# Designing a minibinder for a YciI family protein

The target, a YciI family protein from Micrococcaceae, offers a surface of largely nonpolar strands bordered by loops and a short helical stretch rich in lysine and arginine. A helical minibinder of 80 residues covers this surface.

Target sequence: MFVVSITYTSPGELVASHRPAHVEWLKAAFARGSLDLAGSKSTKDRGLLLTTHSDRESLEAELDQDPYRIHNVATHTITEFDATMTSRRWPRPDSVQ

Starting binder: SSKLEKELIEEMKAFVINDMGVDSMTKEEIQSTFSFFEYLVEKAKGKPEVLQETLDDIKNAESPIEKLIAILFLVVDALN

Computed backbone of the complex, before any changes:
Amino acid sequence: MFVVSITYTSPGELVASHRPAHVEWLKAAFARGSLDLAGSKSTKDRGLLLTTHSDRESLEAELDQDPYRIHNVATHTITEFDATMTSRRWPRPDSVQ
Amino acid sequence: SSKLEKELIEEMKAFVINDMGVDSMTKEEIQSTFSFFEYLVEKAKGKPEVLQETLDDIKNAESPIEKLIAILFLVVDALN
């Protein structure tokens, strides 16, 4: 499984101008079953995605379509980790904070 | 530092016990999850600000989902 962190590289007002398109991209990804979770830290201005992709290349292709990436206002960091920890017991919310 | 590490590990173990479906987990699955938490804290040993932030986020969380998000950020920050 993959965890993706979103780190903003532009001023907050510019990032915010792209947030509606980013939210539509998130909704489409949830509808496709590509995401288990999207969340954020209000105090750190970071986003986080828990993804369902089976390989890194398919994940990278989907992330390349993120409006934050297209407009160069954020970077993604992809971390692969043991699927055992993300088993069916793991909470699976779809809300963004 | 070692007090911070121990406290964080205990909070993450408490999340498994109290907030995850531990009743359906085997002893081996629980042990593997606990060992992974210890590994994450060891990997982040040189990043006390990451450890402290994770602990604060878990303690201040208003839901199990917020605790999960905090642990997942530790995965990112400890392994990168």

All structures and outcomes here are computed, and none has been checked by experiment. Each candidate is built on and compared with the baseline, the best design so far. Residues belong to the binder unless assigned to the target.

## 1. F37L

F37, in helix 2, rests against target M85. What happens with a smaller leucine?

Prediction: The rank is about the same, and the baseline stays. L37 has no lasting target contact, suggesting that this one is dispensable.

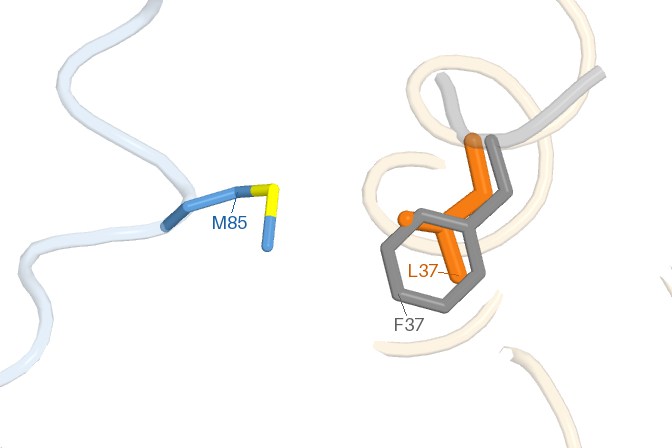
F37L beside target M85, with the old side chain gray, the new one orange and target residues blue. Here and below, any dashes link polar atoms that lie close in one sampled model; some don't hold up in repeat predictions, and the text doesn't count them.

## 2. D77Y

D77, in helix 4, forms a salt bridge with target R46. How does tyrosine fare there?

Prediction: The substitution is predicted to weaken binding and is dropped. Y77 finds no steady partner, and F73 loses target G47. Removing the charge pair is the likely cost.

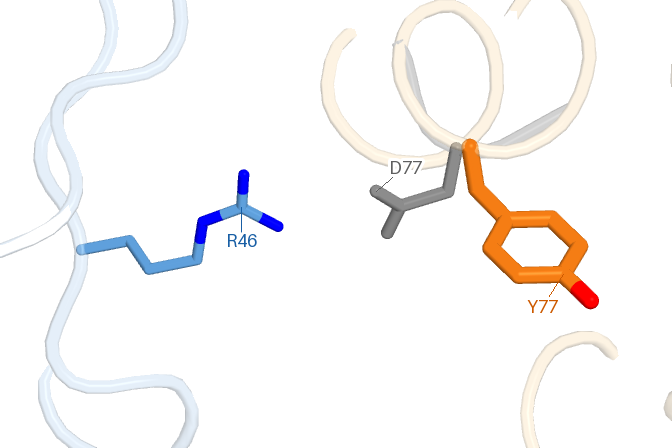
D77Y beside target R46.

## 3. M25I

The loop residue M25 lies against target R89. What does isoleucine do?

Prediction: Modelled binding is essentially unchanged, so methionine stays. I25 touches target M85 instead, perhaps an even trade.

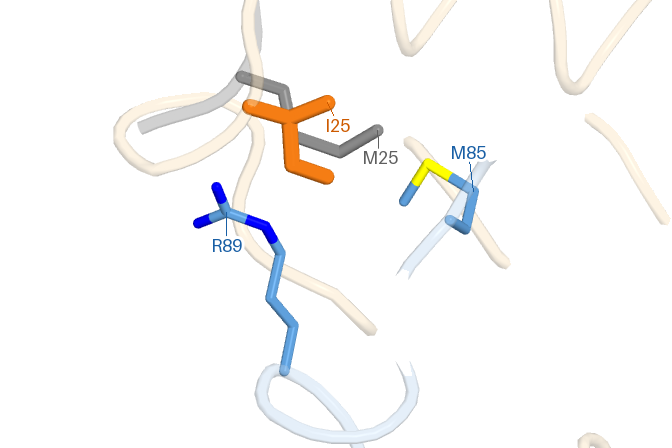
M25I with target M85 and R89.

## 4. F37W, I69S and L79I

F37 touches target M85. In helix 4, I69 grazes target L37, G39, S40 and L48, while L79 meets target T79. What follows from replacing all three?

Prediction: This candidate ranks lower and is set aside. W37 contacts target W90 as F15 loses it, S69 grazes only target L37 and L48, and I79 keeps its partner. A small polar serine may suit these leucines poorly, but its effect is not isolated.

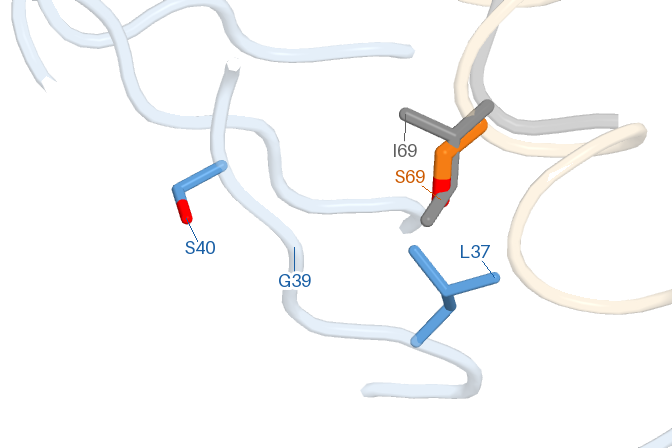
I69S with target L37, G39 and S40.

## 5. E29D and V76L

E29, in helix 2, pairs with target R89, and V76, in helix 4, sits on target V3 and S5. What if the first shrinks and the second grows?

Prediction: The result is a far poorer predicted binder and is discarded. D29 loses the salt bridge, and S24 its backbone hydrogen bond to target R89. L76 additionally reaches target V4 and L48. Either the shorter acid or crowding against the strands could be responsible.

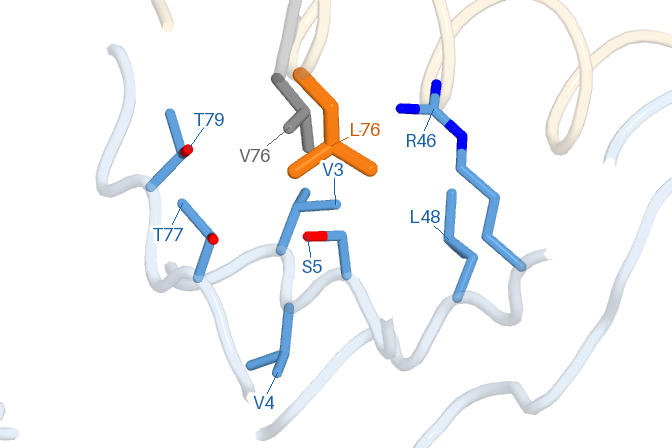
V76L with target V3, V4, S5 and L48.

## 6. M25Q

M25 leans on target R89. How does polar glutamine compare?

Prediction: The two rank about equally, and the baseline holds. Q25 makes no consistent target contact, so this position probably contributes little.

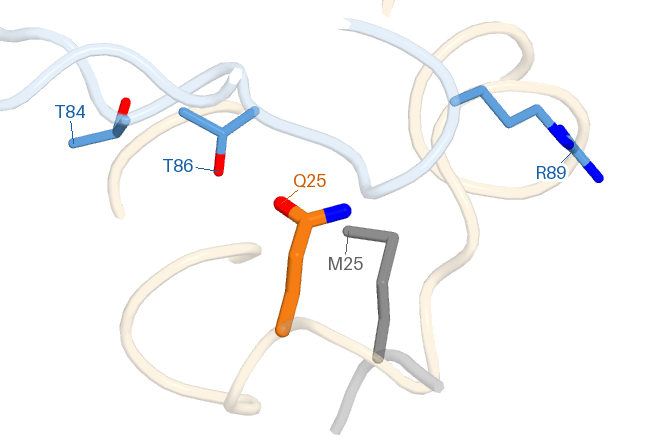
M25Q near target T84, T86 and R89.

## 7. L72I

L72, in helix 4, nestles among target V3, L48 and L50. Does switching to its isomer matter?

Prediction: By the model, this candidate is far less likely to bind, so leucine stays. I72 loses target L50, and E53 its salt bridge to target K41. Isoleucine branches next to the backbone, which may fit this helix and patch poorly.

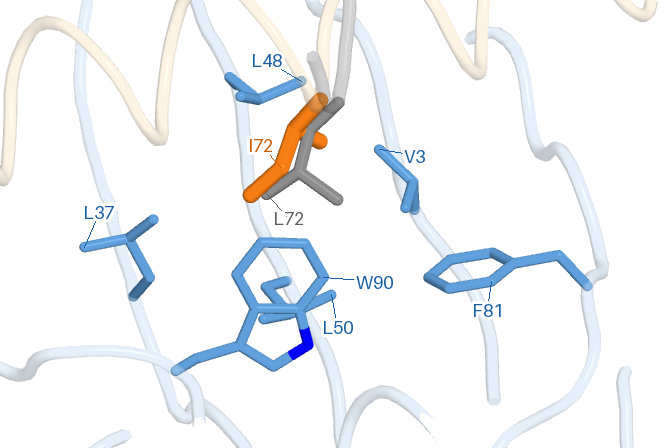
L72I among target V3, L48 and L50.

## 8. F37M and V76W

F37 contacts target M85, and V76 target V3 and S5. What do methionine and tryptophan bring?

Prediction: The pair ranks far lower and is dropped. The binder cannot be placed reliably, leaving its contacts unknown. Since position 37 tolerates leucine, tryptophan's bulk at 76 is the likelier cause.

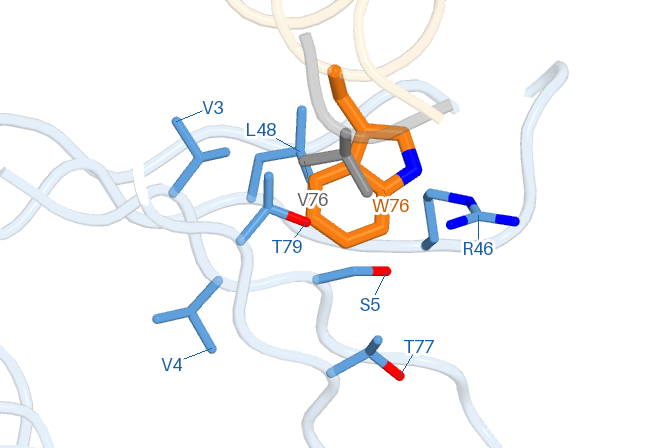
V76W with target V3, S5 and L48.

## 9. F73K and N80Q

F73, in helix 4, spans target K41, R46, G47 and L48, and the terminal N80 hydrogen-bonds to target T79. How does changing both turn out?

Prediction: Binding is predicted to weaken greatly, and neither substitution is kept. No trustworthy bound arrangement emerges. Replacing an aromatic ring with a positive charge among basic residues is plausibly costly, although N80Q may contribute.

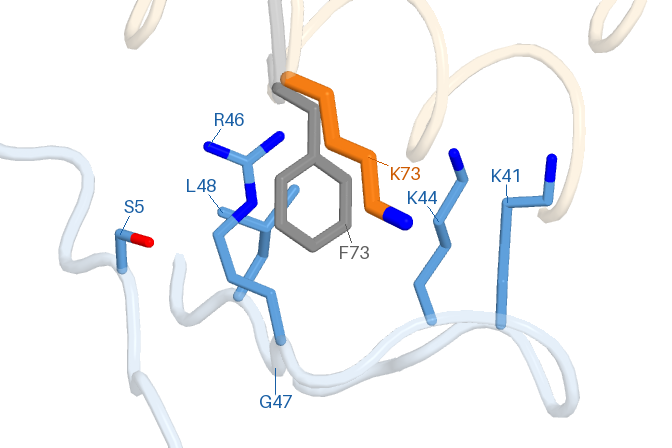
F73K with target K41, R46, G47 and L48.

## 10. E29K, E53M and L72F

E29 pairs with target R89, and E53, in helix 3, with target K41 and K44. L72 touches target V3, L48 and L50. What is the combined effect of these substitutions?

Prediction: The ranking hardly moves, and the baseline remains. K29 hydrogen-bonds to the backbone of target T86, M53 rests on target K44, and F72 adds target F81. New contacts may offset the lost salt bridges, or those bridges may matter little.

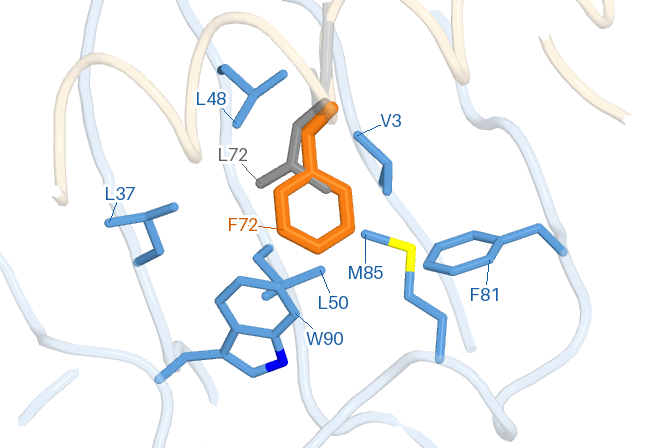
L72F among target V3, L48, L50 and F81.

## 11. E49K

E49, in helix 3, has no stable contact with the target. What does reversing its charge do?

Prediction: The substitution is predicted to strengthen binding and enters the baseline. K49 has no steady partner either, but D57 gains a hydrogen bond to target S42, F73 reaches target S40, and E53 loses its bridge to target K41. Any benefit seems indirect, and the contacts leave its cause unclear.

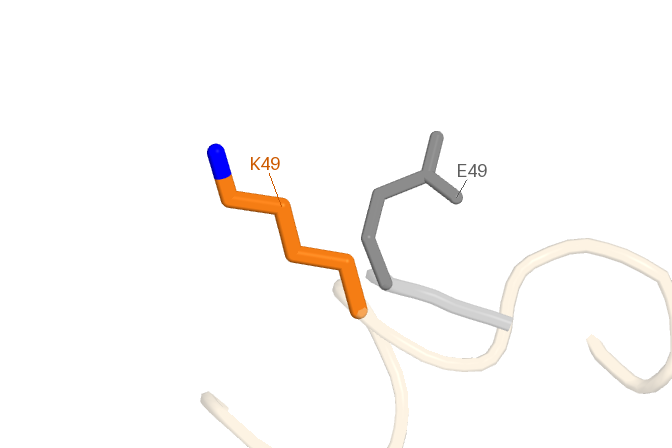
E49K, with no target residue near enough to draw.

## 12. M20L

In the new baseline, M20 of helix 1 touches target R89 and P91. How does leucine compare?

Prediction: It is about as likely to bind, by the model, and is not adopted. L20 meets target W90 and P91, so either nonpolar side chain seems adequate.

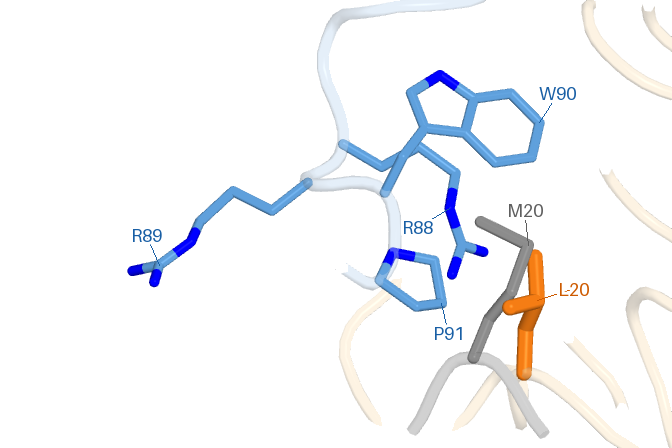
M20L with target R89, W90 and P91.

## 13. S24E, S32W and P64S

S24, in a loop, brushes target R89, and S32, in helix 2, brushes target M85. P64, in helix 4, lacks a regular partner. What comes of changing them together?

Prediction: This better predicted binder becomes the baseline. E24 makes a backbone hydrogen bond to target R89, W32 covers target D82, A83 and M85, and S64 meets target P91. T33 also gains a hydrogen bond to target T86. The broad ring plausibly fills unused surface, but credit cannot be divided.

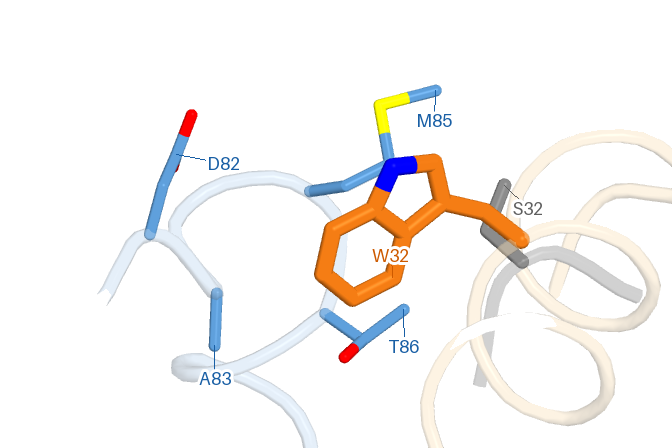
S32W with target D82, A83, M85 and T86.

## 14. E66Q

E66, in helix 4, makes no persistent target contact. What if its acid becomes an amide?

Prediction: The candidate ranks far lower, so glutamate stays. Q66 also lacks a partner, while M20 loses target R89 and T33 its hydrogen bond to target T86. Direct contacts do not explain the drop; the charge may help position the binder.

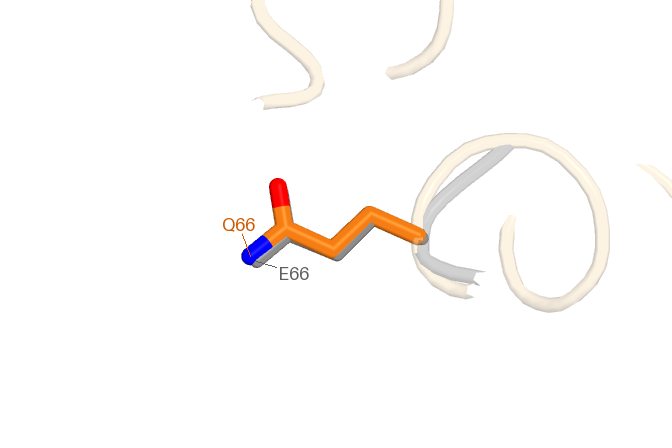
E66Q, with the old binder laid onto the new pose and no target residue near enough to draw.

## 15. F34Y and L79Y

F34, in helix 2, has no steady partner on the target, while L79 touches target T79. How do two tyrosines fare?

Prediction: By the model, the design is more likely to bind, and both join the baseline. Y34 stays unengaged, whereas Y79 spans target T79 and F81. E29 now rests against target T86, and F36 against target A83. Aromatic packing at 79 may help, though F34Y could act indirectly.

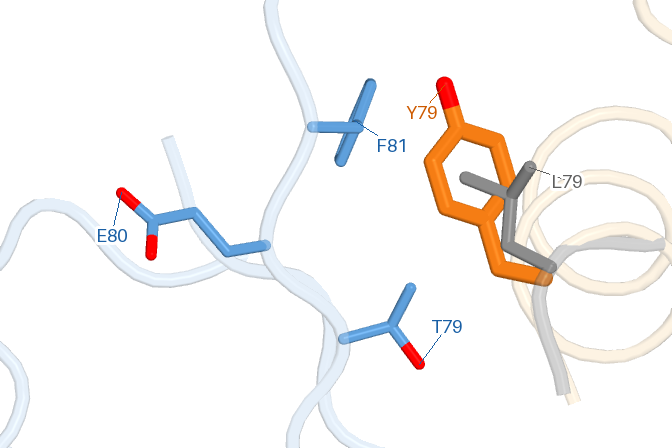
L79Y with target T79, E80 and F81.

## 16. F36L

F36, in helix 2, lies on target F81 and A83. What changes with leucine?

Prediction: Predicted binding weakens, and phenylalanine is retained. L36 keeps only target F81, suggesting that the ring's reach matters.

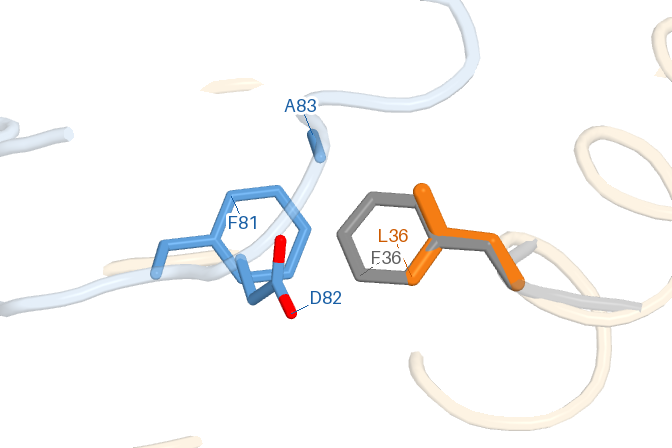
F36L with target F81, D82 and A83.

## 17. L72V

L72 now contacts target L48, L50 and W90. How does valine fit?

Prediction: It makes a much poorer predicted binder and is rejected. V72 touches target V3, L48 and L50 but loses target W90, and helix 2 sheds contacts. As with isoleucine, branching beside the backbone is a plausible cause.

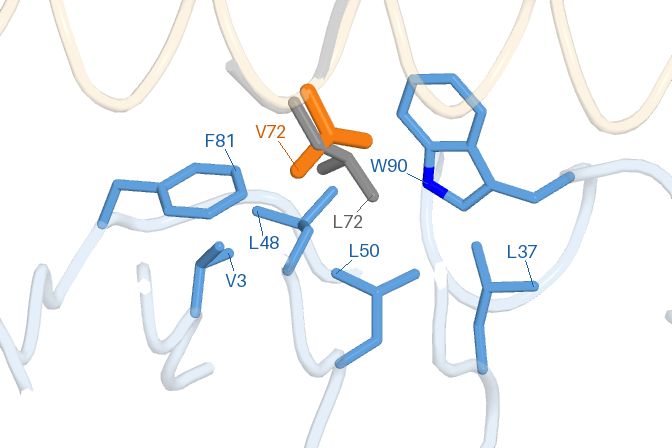
L72V among target V3, L48, L50 and W90.

## 18. F36S and D77E

F36 covers target F81 and A83, and D77 pairs with target R46. What results from a serine and a longer acid?

Prediction: The candidate ranks far lower, leaving the baseline in place. E77 preserves the salt bridge, but S36 disengages and its neighbors in helix 2 lose contacts. Given F36L, the missing ring is the likelier cause, though D77E is not tested alone.

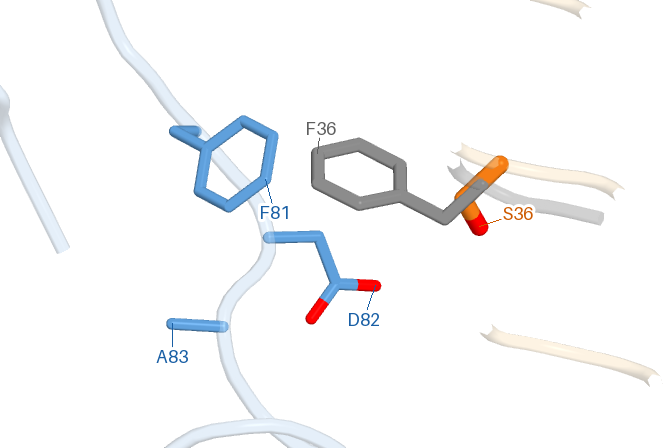
F36S with target F81, D82 and A83.

## What the target wants

Candidate 15 is the best design, ranking far higher than the start. It carries S24E, S32W, F34Y, E49K, P64S and L79Y.

Final binder: SSKLEKELIEEMKAFVINDMGVDEMTKEEIQWTYSFFEYLVEKAKGKPKVLQETLDDIKNAESSIEKLIAILFLVVDAYN

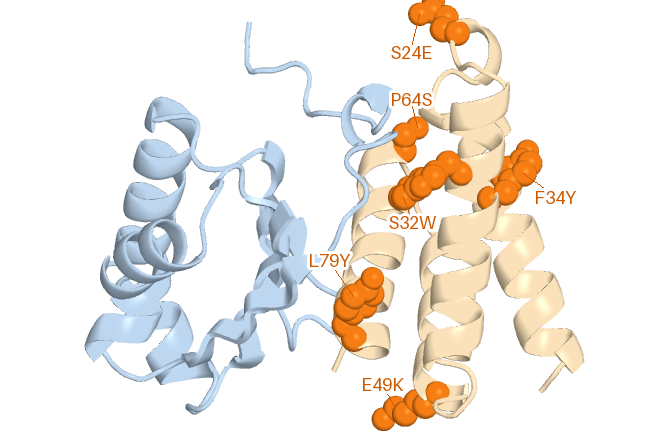
The final complex, with the target pale blue, the binder pale orange and side chains that differ from the start as orange spheres.

The predictions favor an interface built on helix 4. Position 72 suits leucine, or possibly phenylalanine, against target L48 and L50, and position 77 suits an acid facing target R46. Combined substitutions also point to a compact valine at 76 and aromatic rings at 73 and 79. On helix 2, they favor phenylalanine at 36 against target F81 and A83 and, less certainly, tryptophan at 32. Lysine at 49 and glutamate at 66 are preferred despite lacking steady target contacts, while positions 20, 25 and 37 allow some variation.

The predictions argue against isoleucine or valine at 72, smaller side chains at 36, tyrosine at 77 and glutamine at 66, and probably against extra bulk at 76 or a positive charge at 73.